# A nanobody against a UPF0033 domain, side chain by side chain

A phenylalanine flanked by two prolines sits in a loop near the N terminus of the target, a UPF0033 domain-containing protein (the sequence here may be just one domain). The nanobody covers this loop and the neighbouring strands, which mix hydrophobic and charged side chains.

Target: MTATGDPFPQPAKTLDCVGLYCPEPVFRTREEITSVPVGQILEVLADDPASESDIKSWAKHAGHELISIEKVKGGFRFLIRRLV

Starting nanobody: EVQLVESGGGLVQPGRSLTLSCAASGFTSDDVWSGWYRQAPGKQRELVAAILVDWTFYADSVKGRFTISRDNAKNSIYLQMNSLRPEDTALYYCAREQYYSLSERKLYWGQGTQVTVSS

Folding the sequences together gives this model.
Amino acid sequence: MTATGDPFPQPAKTLDCVGLYCPEPVFRTREEITSVPVGQILEVLADDPASESDIKSWAKHAGHELISIEKVKGGFRFLIRRLV
Amino acid sequence: EVQLVESGGGLVQPGRSLTLSCAASGFTSDDVWSGWYRQAPGKQRELVAAILVDWTFYADSVKGRFTISRDNAKNSIYLQMNSLRPEDTALYYCAREQYYSLSERKLYWGQGTQVTVSS
Repeated sequence: MTATGDPFPQPAKTLDCVGLYCPEPVFRTREEITSVPVGQILEVLADDPASESDIKSWAKHAGHELISIEKVKGGFRFLIRRLV
Repeated sequence: EVQLVESGGGLVQPGRSLTLSCAASGFTSDDVWSGWYRQAPGKQRELVAAILVDWTFYADSVKGRFTISRDNAKNSIYLQMNSLRPEDTALYYCAREQYYSLSERKLYWGQGTQVTVSS
């Protein structure tokens, strides 16, 4: 059992970028990751098709781990572990 | 239709090992949490081990004895249980998340497989 009582461990934060267009999702992701402790995960939700490549490229350049990008109904779910 | 089917439970002596398997079908989300819970008589269900891609979590009571793993090709997760103790006796459940949309996440459970550790 996690500290919050959820069935599974949860991301440290979830950033909702649904309805935002390039470059806003990547800019907000860059800002938000600084509030996530190193080693923990930021979840990002976005529906702009450009966000998949933008966030992937940013995470690689910034030195973070892109754990997953999953396309679901309504957009994309990103899981990013802060490394630095 | 999503389905989780556990197998591998049984009666074993203390100190022995068992491997539990959980086969998933009908799921369309791959990179989601899945794992094992257990419930002993008169106790609440507790998380034993969980896996997300290659990220794992273990309850303190099983660290060093149990190992969770995932085989994506078989759409299955496994729980290797070593050095079993009588207090590990429980009904073991497989659980897995499924995302239907960005705002709709559901948790699914198997029917459970009984593990009994007794002399």

All structures and changes in binding here come from computation, not measurement. Numbering runs sequentially along each chain, without an antibody scheme. Each trial makes its swaps in the best binder so far, called the reference.

## CDR3 at the phenylalanine loop and nearby strands

The first trial is L107Y, and predicted binding rises. In CDR3, leucine and tyrosine both rest against target P7 and F8, but with tyrosine present, binder framework residue W109 also reaches P7. The broader ring plausibly helps the binder close around this loop. Y107 joins the reference.

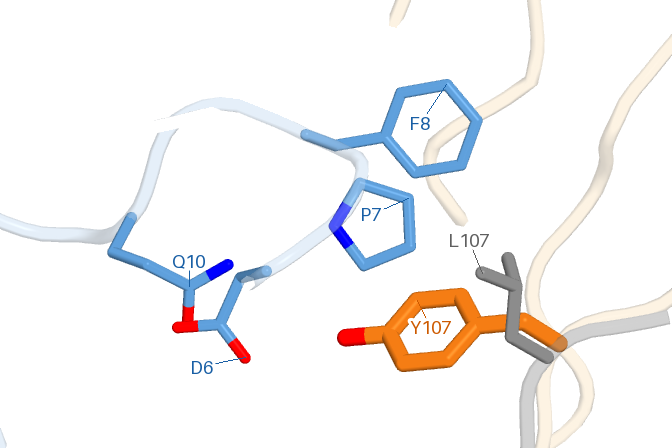
L107Y beside target D6, P7, F8 and Q10, with the old side chain gray, the new one orange and target residues blue. Throughout, dashed lines are the polar contacts of just the one model drawn; the text follows the consensus of the predictions, so the two can differ.

E97R leaves the binder's modelled hold far looser than the reference's. The CDR3 glutamate lies against target F8, whereas the arginine variant cannot be placed reliably, so it has no contacts to interpret. A longer side chain of opposite charge may be hard to fit beside that ring. E97 stays.

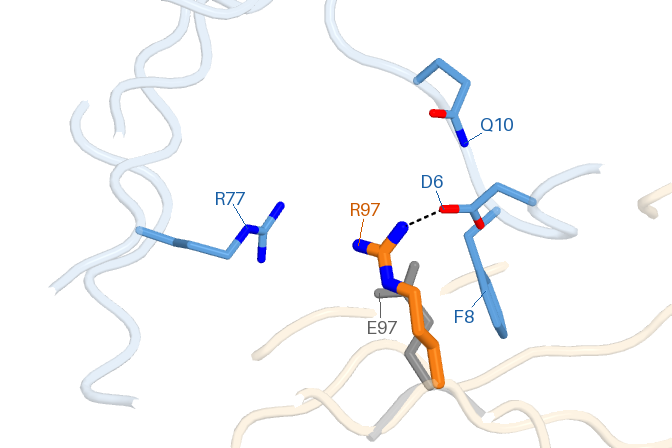
E97R with target D6, F8, Q10 and R77.

If E97Y goes in instead, binding is expected to weaken. Tyrosine keeps the contact with target F8, adds P7 and hydrogen bonds to Q10. Elsewhere, though, binder D30 and D31 lose their backbone hydrogen bonds with target E70, and binder Y37 loses its bond to the backbone of target M1. Making room for the ring seems to cost more than it earns locally, and the swap is dropped.

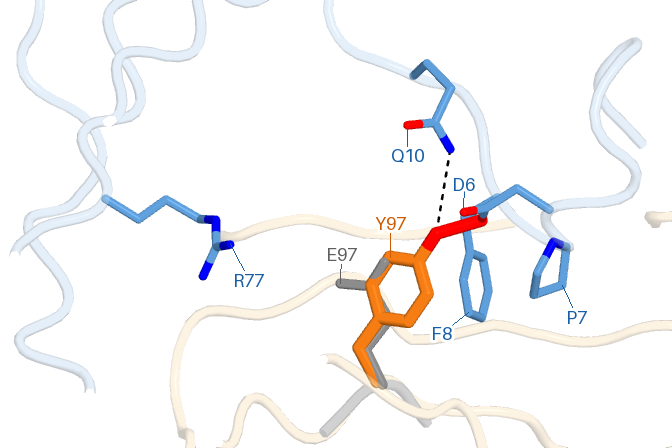
E97Y with target D6, P7, F8, Q10 and R77.

Following Y99V, the complex is predicted to be less stable. The CDR3 tyrosine lies along target R77 and hydrogen bonds to it, while valine touches target V72 instead. Binder E97 gains a salt bridge to R77 and binder L52 meets target I67, but binder R105 now brings its positive charge near R77. The backbone bonds from binder D30 and D31 to target E70 also go, as does the one from D31 to R77. Tyrosine probably helps organize this patch, and it is retained.

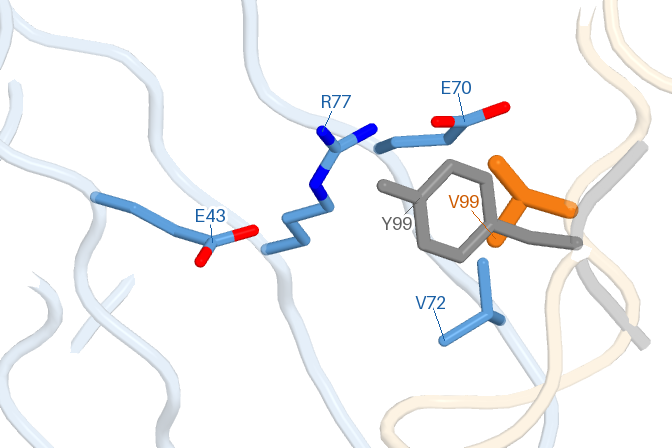
Y99V with target E43, E70, V72 and R77.

## CDR1 and the base of CDR3

The next trial is W33M, and computed binding drops. The CDR1 tryptophan covers target F8 and P9 and hydrogen bonds to the P9 backbone. Methionine has neither the flat ring nor its NH donor, and keeps only F8. Binder W55 shifts from target I41 to P9, and Y37 loses its bond to target M1. New contacts from binder Y99 to target E43 and binder Y107 to target D6 apparently fail to compensate, so W33 stays.

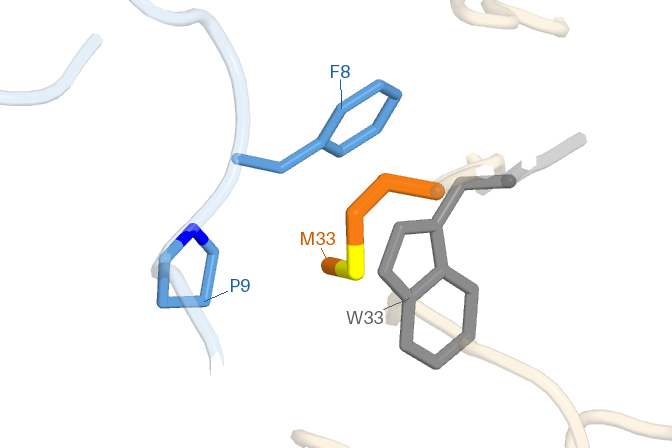
W33M with target F8 and P9.

G35R makes the predicted grip much looser. This glycine at the end of CDR1 only grazes target F8, and the arginine variant gives no dependable binding geometry. The likely explanation is that having no side chain here leaves room for the target's ring. The reference keeps glycine.

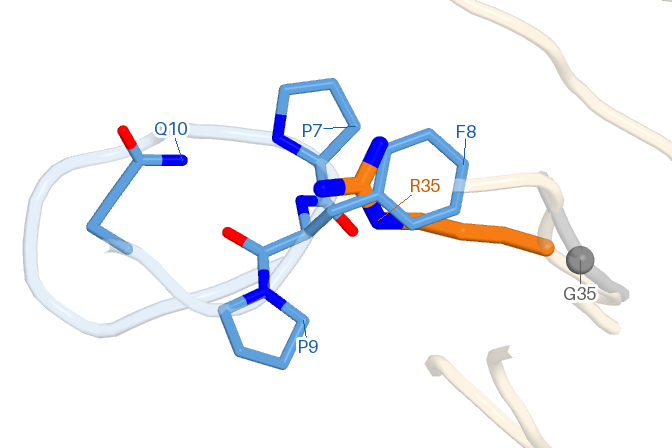
G35R laid onto the earlier design's pose, with target P7, F8, P9 and Q10.

If S29T is introduced, binding is expected to stay about the same. This CDR1 serine only brushes target E70, and threonine, with its extra methyl, makes fuller contact. A little added contact with a charged side chain seems to be worth little, and the swap is not carried forward.

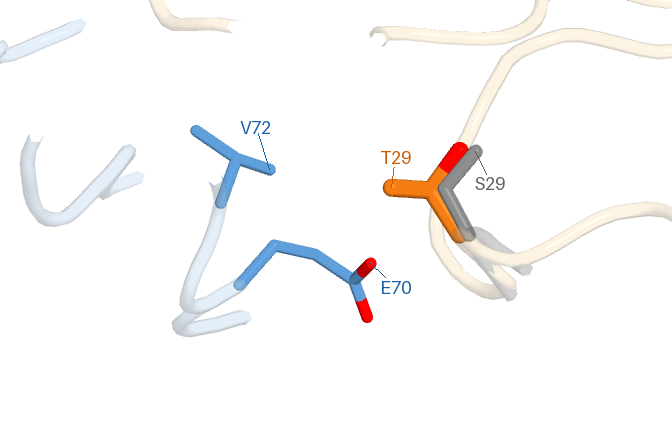
S29T with target E70 and V72.

After A95Y, the modelled complex is far less stable. Alanine at the base of CDR3 sets its methyl against target F8, while the tyrosine variant has no trustworthy placement. As at binder position 35, a large side chain probably takes space that F8 needs. A95 remains.

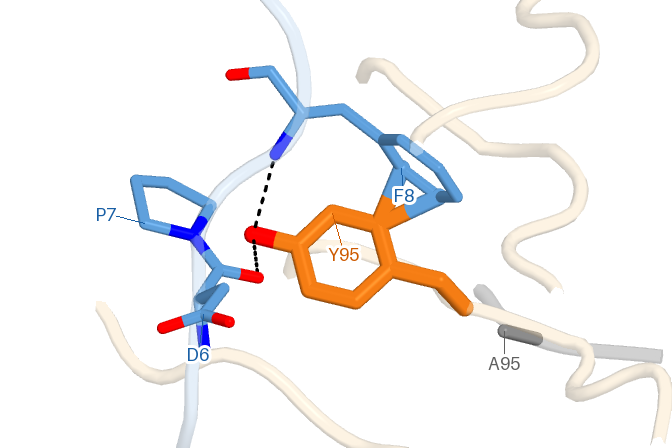
A95Y with target D6, P7 and F8.

With D30T+D31S, predicted binding rises. Both CDR1 positions keep their backbone hydrogen bonds to target E70, and position 31 keeps its bond to target R77. Serine 31 lies against E70, where aspartate touched target S68 and held a negative charge close to E70. Relief of that repulsion is a reasonable explanation, but the swaps come together, so neither can take the credit alone. Both enter the reference.

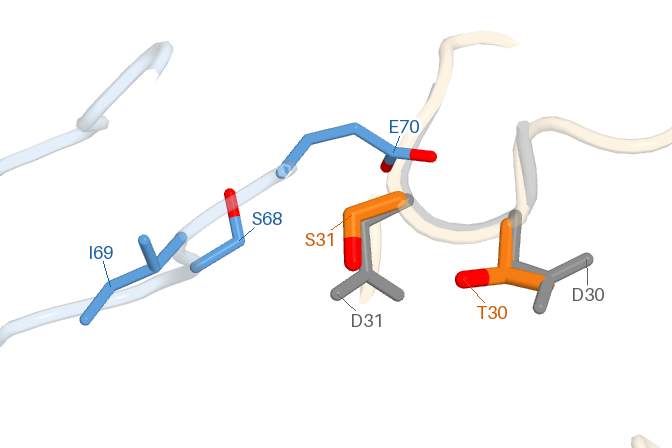
D30T+D31S with target S68, I69 and E70.

## The tip and return of CDR3

S101A leaves the computed hold about as it was. Serine and alanine both touch target K73, in a loop between strands, which suggests that the hydroxyl adds little. The reference keeps S101.

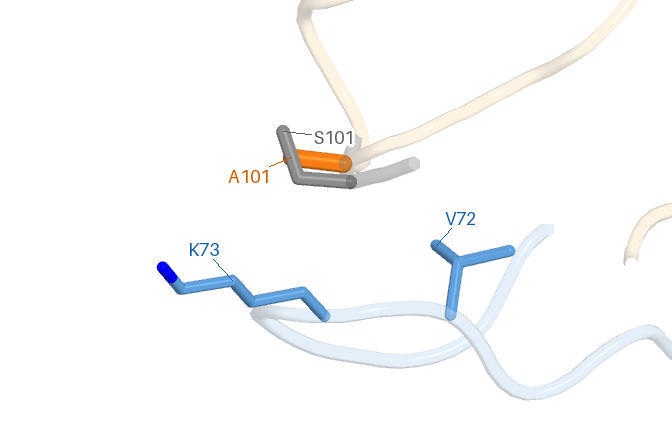
S101A with target V72 and K73.

If Y107F is made, binding is predicted to weaken. Phenylalanine meets target P7 and F8 just as tyrosine does, and binder D54 even moves clear of the like charge on target E65. These contacts do not explain the loss, although the swap itself points to a role for the hydroxyl. Y107 stays.

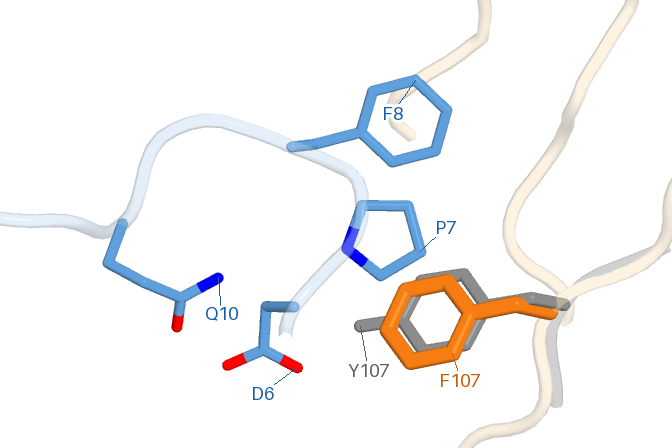
Y107F with target D6, P7, F8 and Q10.

Following Y107W, the complex is about equally stable in the model. Tryptophan rests on target D6 and P7 and gives up F8. Binder L47 and A50 also lose F8, and Y37 loses its bond to target M1. Since tyrosine and tryptophan fare better than leucine and phenylalanine, this position may prefer an aromatic ring carrying a hydrogen bond donor. Tyrosine remains in the reference.

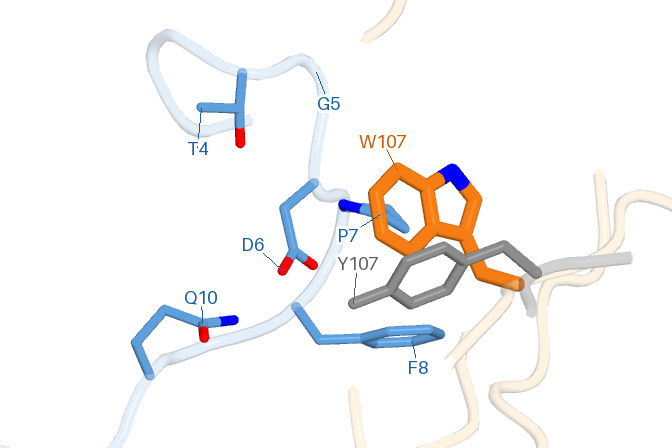
Y107W with target T4, G5, D6, P7, F8 and Q10.

## CDR1 on the loop, CDR3 on the sheet

The next trial is W33L, and predicted binding drops sharply. The variant cannot be positioned with any confidence, so its contacts are unknown. Like methionine, leucine lacks the broad face that tryptophan offers target F8 and P9, and its side chain cannot hydrogen bond to the P9 backbone. Its branched shape may also adapt less well than methionine's flexible chain. W33 is kept.

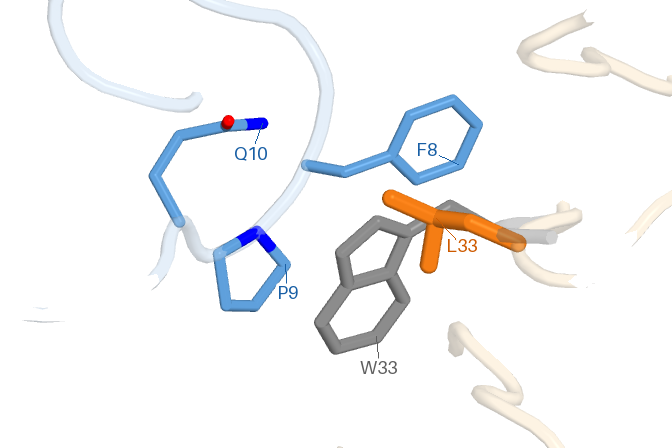
W33L with target F8, P9 and Q10.

L102E leaves the modelled grip essentially unchanged. The CDR3 leucine nestles among target L45, V72, G74, G75 and R77, with a main-chain hydrogen bond to K73. Glutamate keeps only L45, adds target T14 and sits near the like charge of target D16. Binder R105 gains a salt bridge to target E43, S31 bonds to target S68 and Y37 meets target F8, while binder L47 and F57 lose their contacts with the phenylalanine loop. The charges of binder D54 and target E65 also separate. Gains and losses may cancel in this rearranged interface, and L102 stays.

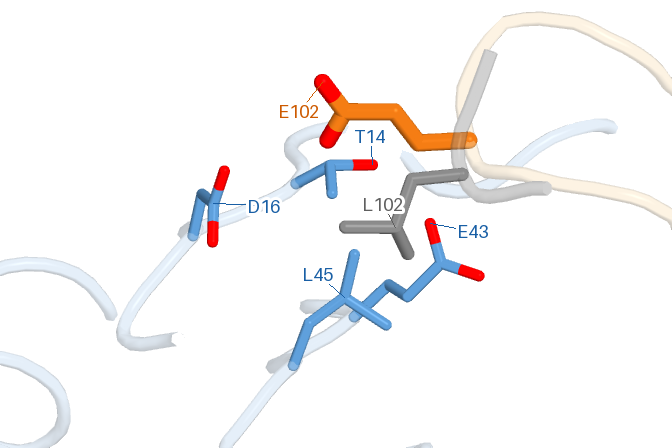
L102E with the old binder laid onto the new pose, showing target T14, D16, E43 and L45.

## CDR2 and CDR1 at the strand glutamates

If D54S is introduced, binding is expected to improve greatly. The CDR2 aspartate sits close to target E65, acid against acid. Serine hydrogen bonds to that glutamate and adds a backbone hydrogen bond with target R81. Next door, binder W55 gains contact with target P9, Q10 and P11, although Y37 loses its bond to target M1. Turning a repulsion into a hydrogen bond probably lets CDR2 settle closer. S54 joins the reference.

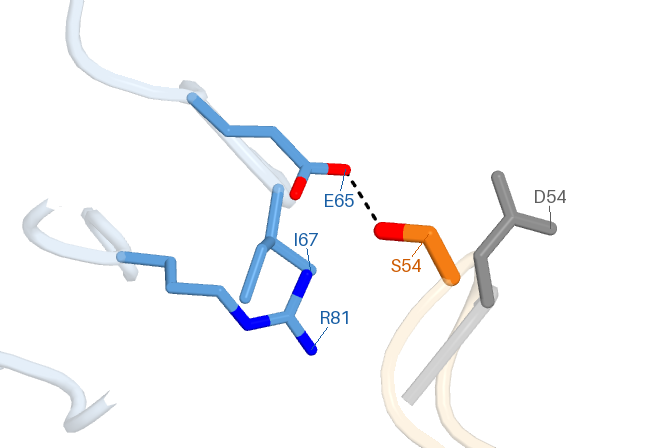
D54S with target E65, I67 and R81.

Following S29N, predicted stability is about the same. Asparagine lies against target E70 and hydrogen bonds to it, where serine hardly reaches. Binder Y37 also regains its bond to target M1, and L102 touches target L45. As with threonine, more contact from this CDR1 position brings no clear benefit, so S29 stays.

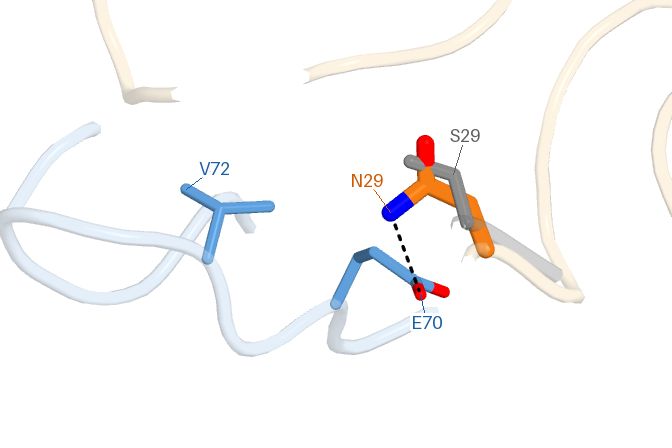
S29N with target E70 and V72.

## The whole interface

The best design of the series carries D30T+D31S+D54S+L107Y and is predicted to bind far better than the start.

Final nanobody: EVQLVESGGGLVQPGRSLTLSCAASGFTSTSVWSGWYRQAPGKQRELVAAILVSWTFYADSVKGRFTISRDNAKNSIYLQMNSLRPEDTALYYCAREQYYSLSERKYYWGQGTQVTVSS

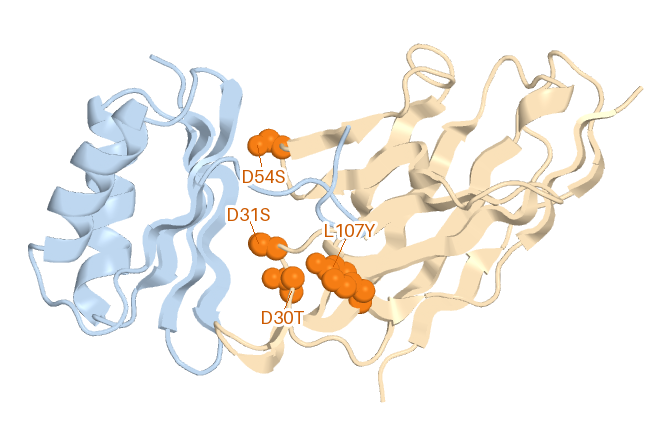
The final complex, with the target pale blue, the binder pale orange and side chains that differ from the start as orange spheres.

The predictions favor a binder that surrounds target P7, F8 and P9 with aromatic side chains while leaving F8 room. On the binder, that means tryptophan at 33, tyrosine or tryptophan at 107, and the small G35 and A95. Y37, L47, A50, W55, F57 and W109 also line this loop, though no trial varies them. Glutamate is preferred to arginine or tyrosine at 97.

Along the strands, the predictions favor binder Y99 against target R77, backbone hydrogen bonds between CDR1 and target E70 and R77, and small, neutral, polar side chains at binder 54 and the 30/31 pair. Binder positions 29, 101 and 102 tolerate the swaps tried. The things to avoid are acids facing target E65 and probably E70, aliphatic replacements for binder W33, and bulk in the space around target F8.